Design review of an antibody Fv against a Clostridia GTP pyrophosphokinase

The surface this Fv covers is mostly β-strand, with adjoining loops and a small piece of helix, and it mixes charged side chains with exposed aromatic and aliphatic ones. It belongs to GTP pyrophosphokinase from Clostridia bacterium, and the sequence used may be a single domain of that enzyme. Every structure and every effect on binding described here comes from computation, not experiment.

Target sequence: MLDTERIVDARWAMDAKSSYTATIQVEANERTGLLMDISQVLASMNISIITMNAKTDKNNDIVWTLLTFDVVSAGQLDNIIKSMRKIRGVTRAYRINV

Starting Fv: VH: QVQLQESGAELVRPGASVKLSCKASGYSITDSEMNWVKQRPGQGLEWIGNIKAILDFTNYNQKFKDKATLTVDKSSNTAYIQLSSPTSEDSAVYYCTRLSSRFIYWGQGTTLTVSA VL: DIQLTQSPALMSASPGEKVTMTCSASSSVNYIYWYQQKPRSSPKPWIYLTSNLASGVPARFSGSGSGTSYSLTISSMEAEDAATYYCQQLDELPLTFGGGTKLELK

The predicted pose of the binder on its target:
Amino acid sequence: MLDTERIVDARWAMDAKSSYTATIQVEANERTGLLMDISQVLASMNISIITMNAKTDKNNDIVWTLLTFDVVSAGQLDNIIKSMRKIRGVTRAYRINV
Amino acid sequence: QVQLQESGAELVRPGASVKLSCKASGYSITDSEMNWVKQRPGQGLEWIGNIKAILDFTNYNQKFKDKATLTVDKSSNTAYIQLSSPTSEDSAVYYCTRLSSRFIYWGQGTTLTVSA
Amino acid sequence: DIQLTQSPALMSASPGEKVTMTCSASSSVNYIYWYQQKPRSSPKPWIYLTSNLASGVPARFSGSGSGTSYSLTISSMEAEDAATYYCQQLDELPLTFGGGTKLELK
């Protein structure tokens, strides 16, 4: 006979392991190694990049990067964004609601 | 030399949709972004949203999601804001602005008056 | 949403006085941007990335702060400094502005 509390606990455990796709935008001053440093944040956290689209406004040496990846929590996403903001040359990073 | 030239003042009746324009020169809006900001008389500034044409992406302030539609015309280097079902609460100056971290430019503003 | 609270809402200063106004954020931001607005004019970029003066801004202006607490300082008030000053954050959507500090010449 299954314990109702165990069934509920199993469902909570499976939900806690779920992930969802997040998209962030990063604005930075262009420099050699910028995109490597941006991608290294996710790599250091063992997160695979689903998509990365970077485009340069050459008039102002600004790089706009759109990154999509899977996260397991809002807290993990916040930590990624905070880490992006610490990269030399990065001036803005924030979540995009797609 | 970046310039943002907005369309002239508008007077509209309530409910009559209106489209305001912002022509950029000195840079390409397809390689950048455009923001829209509302300022009612004697009041502060509210961000409406932006269109990031460089990323094919539009963001709205939730407050304006059902009011404003942001578009660009790449061939004329012009951004637009369309306001649906205007009321007297929509009477304001509307600014287009490029709000990147180091390069910030503002249009001169378009005064919209929604008549009673 | 990150709310920006500017203090004071209204202040006055005599020529030569030091002026300091503040911008408090409801959660930490990396940078604050400041704008000067005079009647019948669009906001003008004044200070970017917390402490960098925009082109044409007099050296008597400075910006400082970190985390949730930021300030704009005028070392010696001049008549043309009478204006409304707005702070802004660009860290998080929606982008938000402070309510403004109106600075008057006494």
């Amino acid at each position: 006979m299954l314990d109702t509390e165990r069934i509920v606990d199993a469902r909570w455990a499976m939900d806690a392991k779920s992930s969802y796709t997040a998209t962030i935008q990063v604005e930075a001053n262009e420099r050699t190694g910028l995109l490597m440093d941006i991608s290294q944040v996710l790599a250091s956290m063992n997160i695979s990049i689903i998509t990365m689209n970077a485009k340069t406004d050459k008039n102002n040496d600004i790089v706009w990067t759109l990154l999509t990846f899977d996260v397991v929590s809002a807290g993990q996403l916040d930590n990624i964004i905070k880490s992006m903001r610490k990269i030399r040359g990065v001036t803005r990073a924030y979540r995009i609601n797609v | 030399q970046v310039q943002l030239q907005e369309s002239g003042a508008e007077l509209v009746r309530p409910g009559a949709s209106v489209k305001l324009s912002c022509k950029a020169s000195g840079y390409s809006i397809t390689d950048s972004e455009m923001n829209w900001v509302k300022q009612r008389p004697g009041q502060g500034l509210e961000w409406i949203g932006n269109i990031k044409a460089i990323l094919d992406f539009t963001n709205y302030n939730q407050k304006f999601k059902d009011k404003a539609t942001l578009t660009v015309d790449k061939s004329s280097n012009t951004a637009y804001i369309q306001l649906s079902s205007p009321t007297s609460e929509d009477s304001a100056v509307y600014y287009c602005t490029r709000l990147s971290s180091r390069f910030i430019y503002w249009g001169q503003g378009t005064t919209l008056t929604v008549s009673a | 949403d990150i709310q920006l609270t500017q203090s004071p809402a209204l202040m006055s200063a005599s020529p030569g006085e030091k002026v300091t106004m503040t911008c408090s954020a409801s959660s930490s931001v990396n940078y604050i941007y400041w704008y000067q607005q005079k009647p019948r004019s669009s906001p003008k970029p004044w200070i970017y990335l917390t402490s960098n003066l925009a082109s044409g801004v007099p050296a008597r202006f400075s910006g400082s702060g970190s985390g949730t607490s930021y300030s704009l300082t005028i070392s010696s008030m001049e008549a043309e400094d009478a204006a409304t000053y707005y702070c802004q954050q660009l860290d998080e959507l929606p982008l938000t502005f402070g309510g403004g500090t109106k600075l008057e010449l006494k």

Binder residues carry H: for the heavy chain or L: for the light chain, and target residues have no prefix. Numbering runs sequentially along each chain rather than following an antibody scheme. Each design is built on and compared with the baseline, meaning the best design so far.

The first design is H:F57→W + H:S100→Y. In CDR-H2, H:F57 rests against I96 and V98, while H:S100 in CDR-H3 lies against W64. Think of the pair as a large downgrade to predicted binding. The model cannot place this Fv reliably, so its contacts are unknown. Both replacements add bulk and may crowd the interface, but neither can be blamed individually.

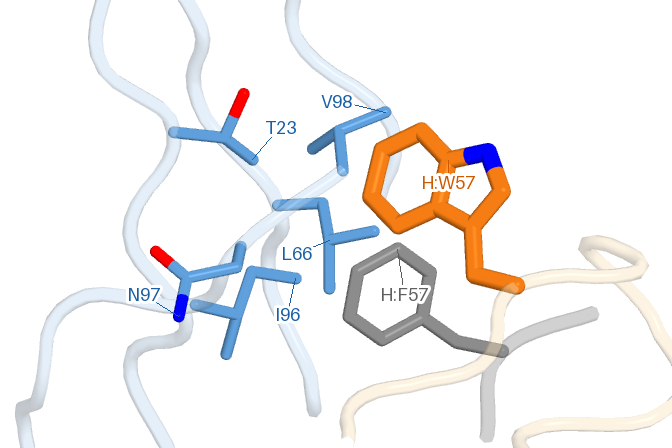
H:F57→W near L66, I96 and V98, with the old side chain in gray, the new one in orange and target residues in blue. In every panel, a dashed line is a polar contact in that particular model; the text goes by what most predictions agree on, which may be fewer bonds.

Next is H:R102→A + L:D91→V. H:R102 in CDR-H3 hydrogen-bonds to N29 and the backbone of N60. L:D91 in CDR-L3 holds R85 through a salt bridge, packing and a backbone hydrogen bond. The double mutant is expected to bind far less avidly than the baseline. No dependable arrangement of the complex emerges, plausibly because polar anchors disappear from both chains at once.

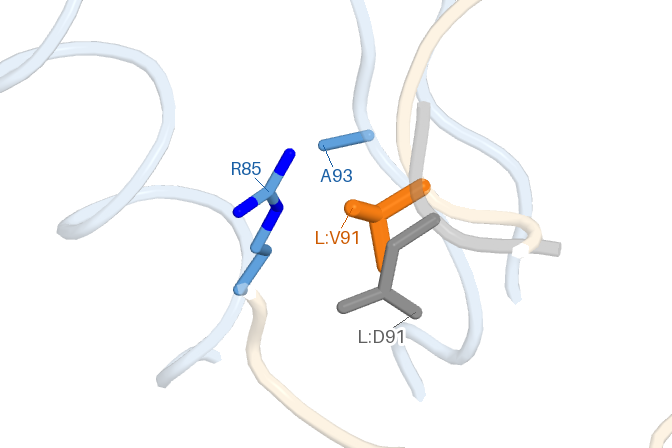
L:D91→V beside R85 and A93.

H:F57→I puts a branched aliphatic side chain in place of the ring that meets I96 and V98. The predicted result is a binder about on par with the baseline, and the replacement is not kept. Isoleucine touches L66 and I96, and elsewhere H:R102 stops packing against N29. This hydrophobic patch seems not to require an aromatic partner.

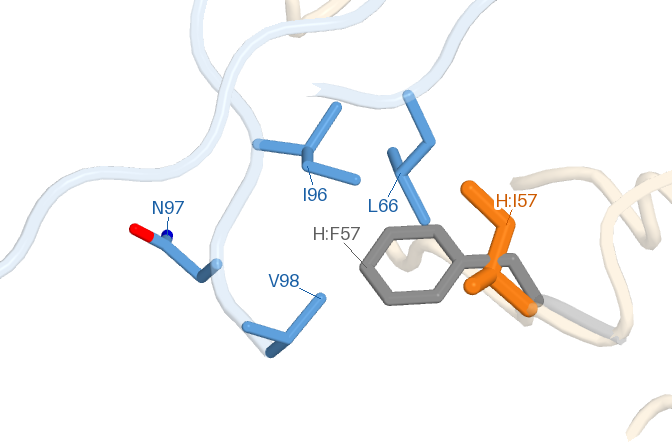
H:F57→I among L66, I96, N97 and V98.

L:L90→P alters a CDR-L3 residue that lies against R92 and makes a backbone hydrogen bond with it. On this prediction, proline would make binding much weaker. The modelled complex is too uncertain to read. Proline restricts the backbone and lacks an amide hydrogen, so it may distort the loop that faces R92.

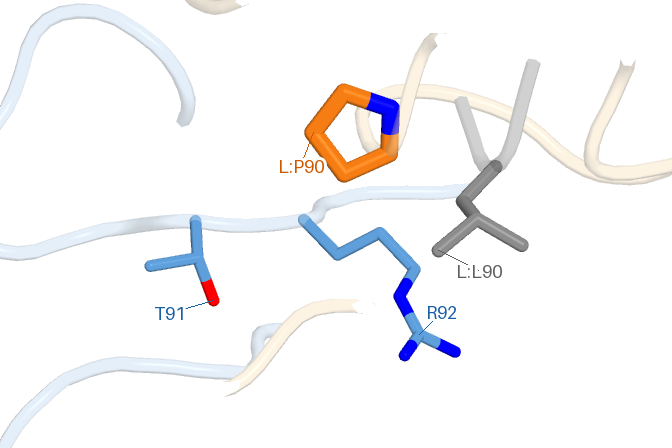
L:L90→P next to T91 and R92.

H:R98→E reverses the charge of a CDR-H3 residue that forms a salt bridge with D57. Against the baseline, this variant loses on predicted affinity. Its contacts cannot be assigned with confidence, but a carboxylate facing D57 would be expected to turn attraction into repulsion.

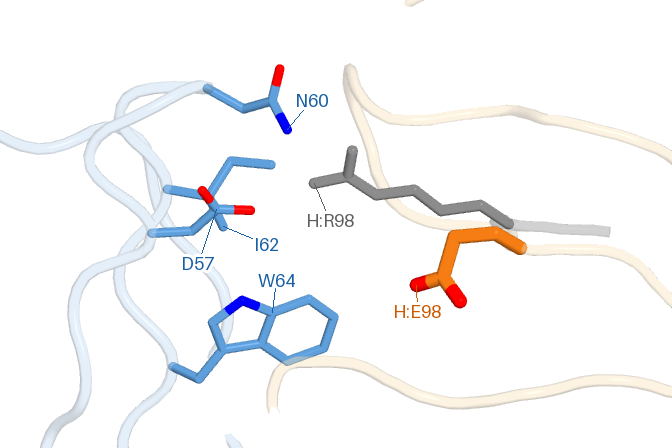
H:R98→E with D57, N60, I62 and W64.

L:E92→L replaces a CDR-L3 glutamate that only grazes Y94. Think of it as a downgrade to modelled binding. There is no trustworthy structure for the variant, and the slight original contact does not explain the loss. The negative charge may help near an arginine-bearing surface, though that is conjecture.

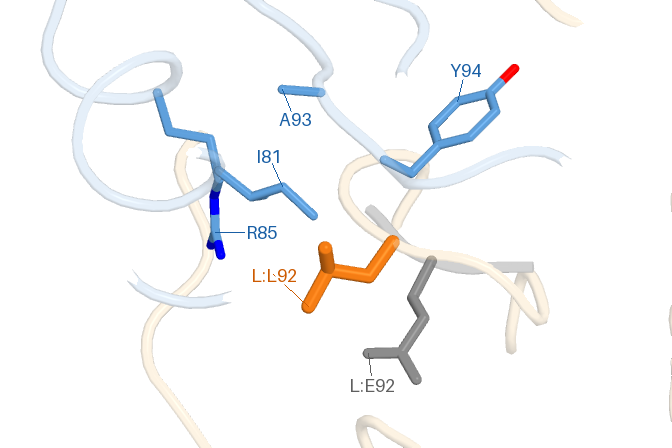
L:E92→L near I81, R85, A93 and Y94.

L:L95→F changes another CDR-L3 residue, a leucine that hardly reaches R92. The mutant is predicted to bind more avidly than the baseline, and it becomes the new baseline. The phenylalanine settles against Y94, suggesting that the larger ring fills space leucine leaves open. Around it, L:L93 gains contact with I96, and H:D31 comes up against the like-charged D57. H:L99 loses its backbone hydrogen bond with R92, and L:N30 and L:D91 stop packing against R85.

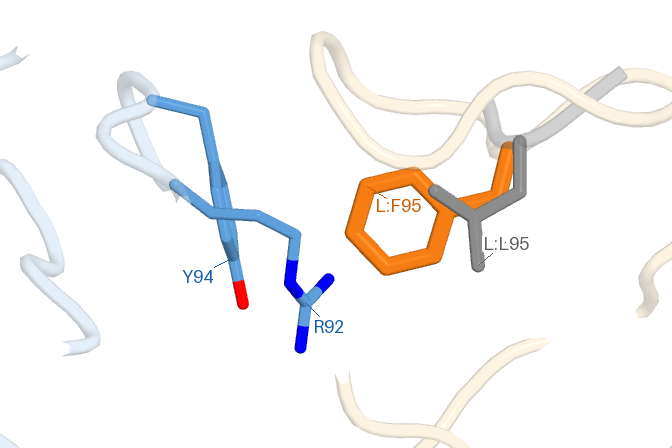
L:L95→F beside R92 and Y94.

With L:F95 in place, the next design is H:D31→E + H:K52→Y. H:D31 in CDR-H1 sits against D57, acid beside acid, while H:K52 in CDR-H2 touches Q25 and hydrogen-bonds to Y94. The prediction is a better binder than the baseline, so both replacements carry forward. H:Y52 lies against W64, and H:E31 leaves D57 and just brushes W64. H:N59 gains a hydrogen bond to the N97 backbone and L:Y31 gains contact with T91, while L:L90 loses its backbone bond with R92. Aromatic packing and relief of charge repulsion are both plausible causes, and this design cannot separate them.

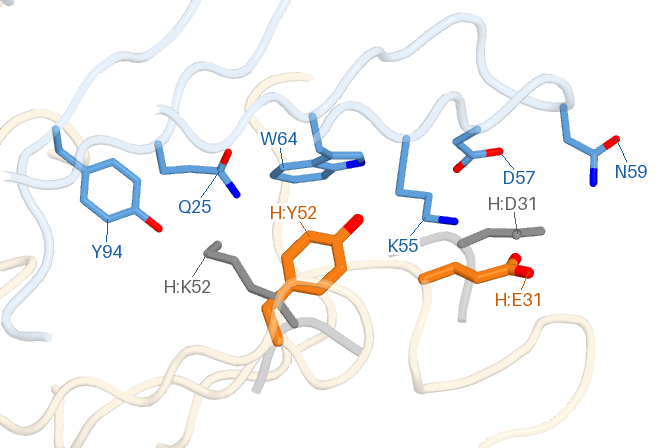
H:D31→E + H:K52→Y with Q25, K55, D57, W64 and Y94.

L:F95→Y adds a hydroxyl to the ring that rests on Y94. On this prediction, the addition would make binding much weaker, so phenylalanine stays. The tyrosine keeps the packing and hydrogen-bonds to R92 and Y94. H:F57 also reaches V98, and L:L90 recovers its backbone bond with R92. These contacts do not explain the loss. One possibility is that stripping water from the hydroxyl costs more than its new bonds repay.

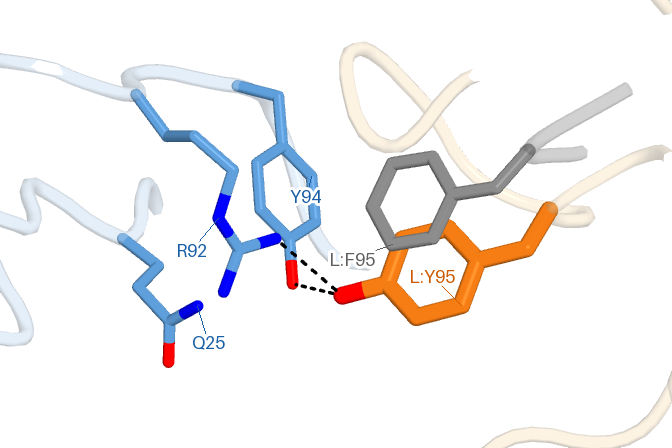
L:F95→Y with Q25, R92 and Y94.

H:R98→T exchanges the salt-bridge partner of D57 for a short, neutral residue. Against the baseline, the variant loses heavily on computed affinity. Threonine makes no consistent contact with the target. Hydrogen bonds from H:E33 to Y94 and from H:N59 to N97 disappear, while others form from H:Y52 to Y94 and from H:L99 to R92. Since both an acidic and a neutral replacement fare poorly, the arginine's reach and positive charge probably matter in their own right.

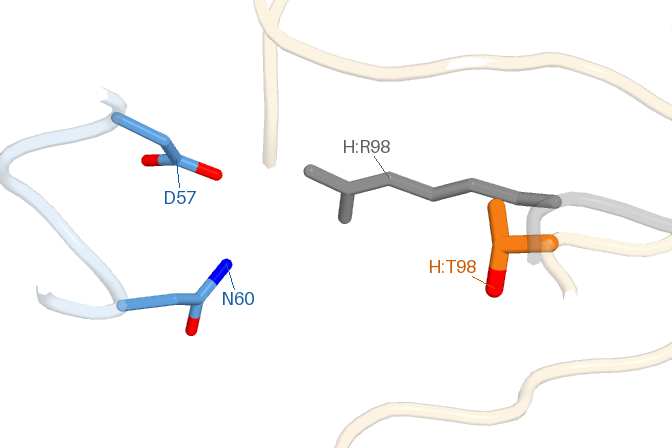
H:R98→T near D57 and N60.

L:L93→N puts a polar amide where a CDR-L3 leucine leans on Y94. Think of this as an upgrade to predicted binding, and it joins the baseline. The asparagine itself only skims N97, but the L:D91 salt bridge to R85 and the L:L90 backbone bond with R92 are both back, and H:S101 now presses against R92. The benefit therefore looks indirect, perhaps coming from a better-seated loop.

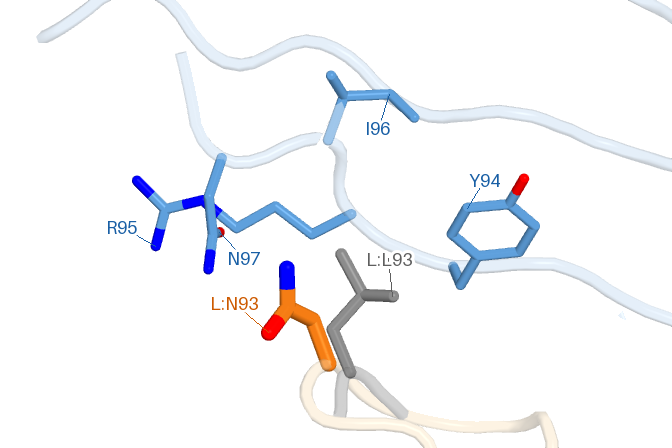
L:L93→N alongside Y94, R95, I96 and N97.

L:D91→V now appears alone, replacing the aspartate that meets R85 through charge, packing and a backbone hydrogen bond. The mutant is expected to bind less avidly than the baseline and is dropped. Valine retains the packing and the backbone bond, which points to the missing salt bridge as the cause. The loss is milder than when H:R102→A accompanies it, although the two baselines differ.

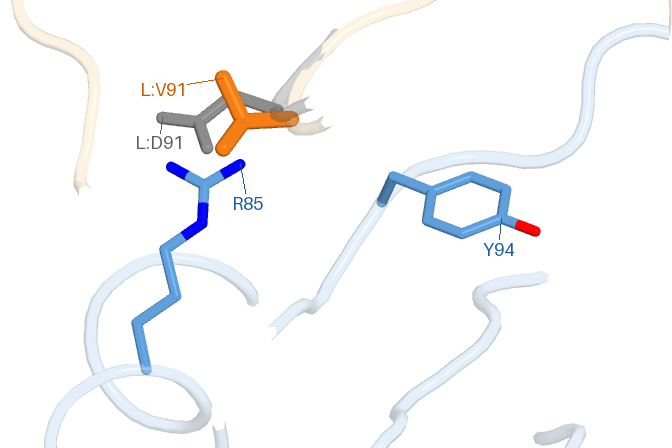
L:D91→V with R85 and Y94.

H:S100→Y + H:R102→N makes two changes in CDR-H3. H:S100 sits against W64, and H:R102 lies along I62 while hydrogen-bonding to N29 and the backbones of N60 and D61. The computed result is a far poorer binder than the baseline. No reliable binding geometry is found. Tyrosine may be too large beside W64, or asparagine too short to span the arginine's partners. Both designs containing H:S100→Y do badly, but neither isolates it.

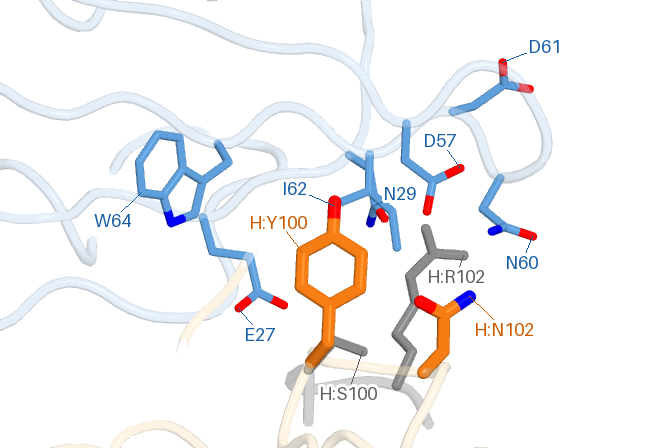
H:S100→Y + H:R102→N with N29, N60, D61, I62 and W64.

H:N50→S shortens a CDR-H2 residue that hydrogen-bonds to Y94 in the baseline. On this prediction, serine would make binding weaker. It has no stable contact with the target and no other contact changes, so the likely reason is that it cannot reach Y94.

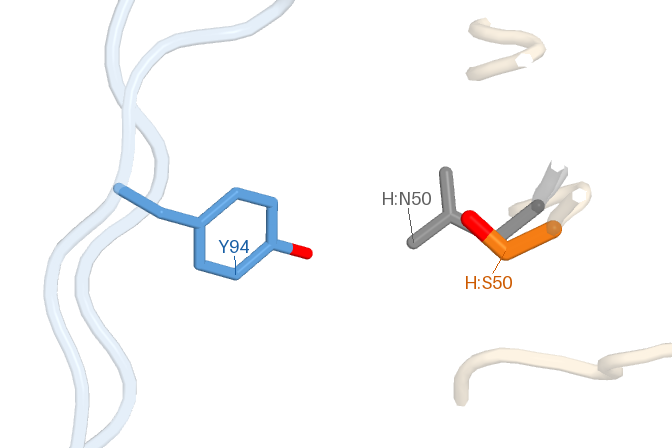
H:N50→S beside Y94.

In H:E31→D + L:N93→H, the heavy-chain position returns to its starting residue. In the current baseline H:E31 lies against K55 and forms a salt bridge with it, while L:N93 scarcely meets N97. Against that baseline, the variant loses by a wide margin on predicted affinity. Aspartate keeps the salt bridge without the packing, and histidine contacts Y94 and I96. H:Y52 shifts from W64 to Y94 and I96, H:E33 leaves W64 as H:S32 meets it, and H:N50 loses its bond to Y94. This rearrangement around the two aromatics may be the cost, and either replacement could drive it.

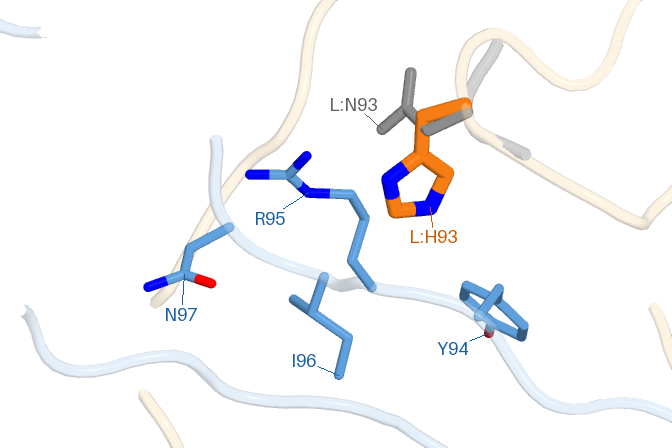
L:N93→H alongside Y94, R95, I96 and N97.

H:S101→R + L:F95→Y involves both CDR3 loops. H:S101 hydrogen-bonds to E27 and T91 and touches R92, and L:F95 rests on Y94. Think of the combination as a large downgrade to computed binding. The model settles on no credible complex. Arginine may fit poorly in the serine's place beside R92, but L:F95→Y is already damaging alone on an earlier baseline, so the arginine's share is unknown.

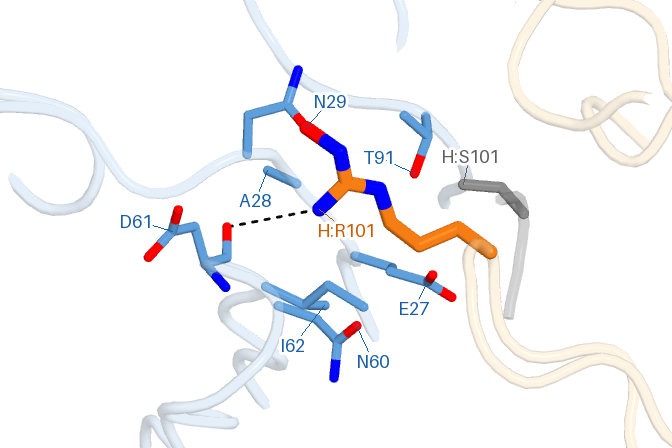
H:S101→R with E27, N29, I62 and T91.

The best design overall is L:L95→F + H:D31→E + H:K52→Y + L:L93→N. It is predicted to bind far better than the starting Fv, and its interface is modelled with confidence.

Final Fv: VH: QVQLQESGAELVRPGASVKLSCKASGYSITESEMNWVKQRPGQGLEWIGNIYAILDFTNYNQKFKDKATLTVDKSSNTAYIQLSSPTSEDSAVYYCTRLSSRFIYWGQGTTLTVSA VL: DIQLTQSPALMSASPGEKVTMTCSASSSVNYIYWYQQKPRSSPKPWIYLTSNLASGVPARFSGSGSGTSYSLTISSMEAEDAATYYCQQLDENPFTFGGGTKLELK

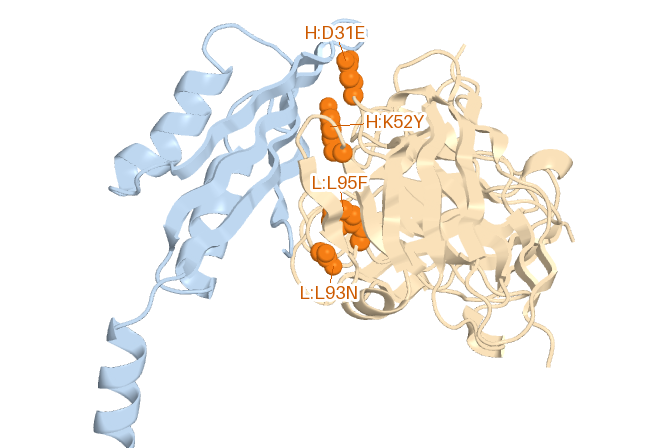
The whole final complex, with the target in pale blue, the binder in pale orange and the side chains that differ from the start as orange spheres.

The predictions favor a binder that covers W64 and Y94 and pairs with the charges around them. W64 takes packing from H:Y52, H:E33, H:L55 and the small H:S100, with the gain from H:Y52 seen only together with H:E31. Y94 suits a plain aromatic ring at L:95 and hydrogen bonds from H:N50 and H:E33. Among the charge pairs, single replacements support arginine at H:98 for D57 and aspartate at L:91 for R85. The model also pairs H:E31 with K55 and H:E33 with R92, and shows H:S101 bonding to E27 and T91 and H:R102 to N29 and the N60 and D61 backbones, though none of these four is tested alone. The patch around L66 and I96 accepts phenylalanine or isoleucine at H:57, and in CDR-L3 the predictions prefer glutamate at L:92 and asparagine at L:93 to leucine at either.

They disfavor removing the salt bridges to D57 or R85, shortening H:N50 to serine, proline at L:90 and tyrosine at L:95, despite the extra hydrogen bonds that tyrosine makes. On the weaker evidence of paired replacements, they also argue against added bulk at H:57, H:100 or H:101 and against a short side chain at H:102.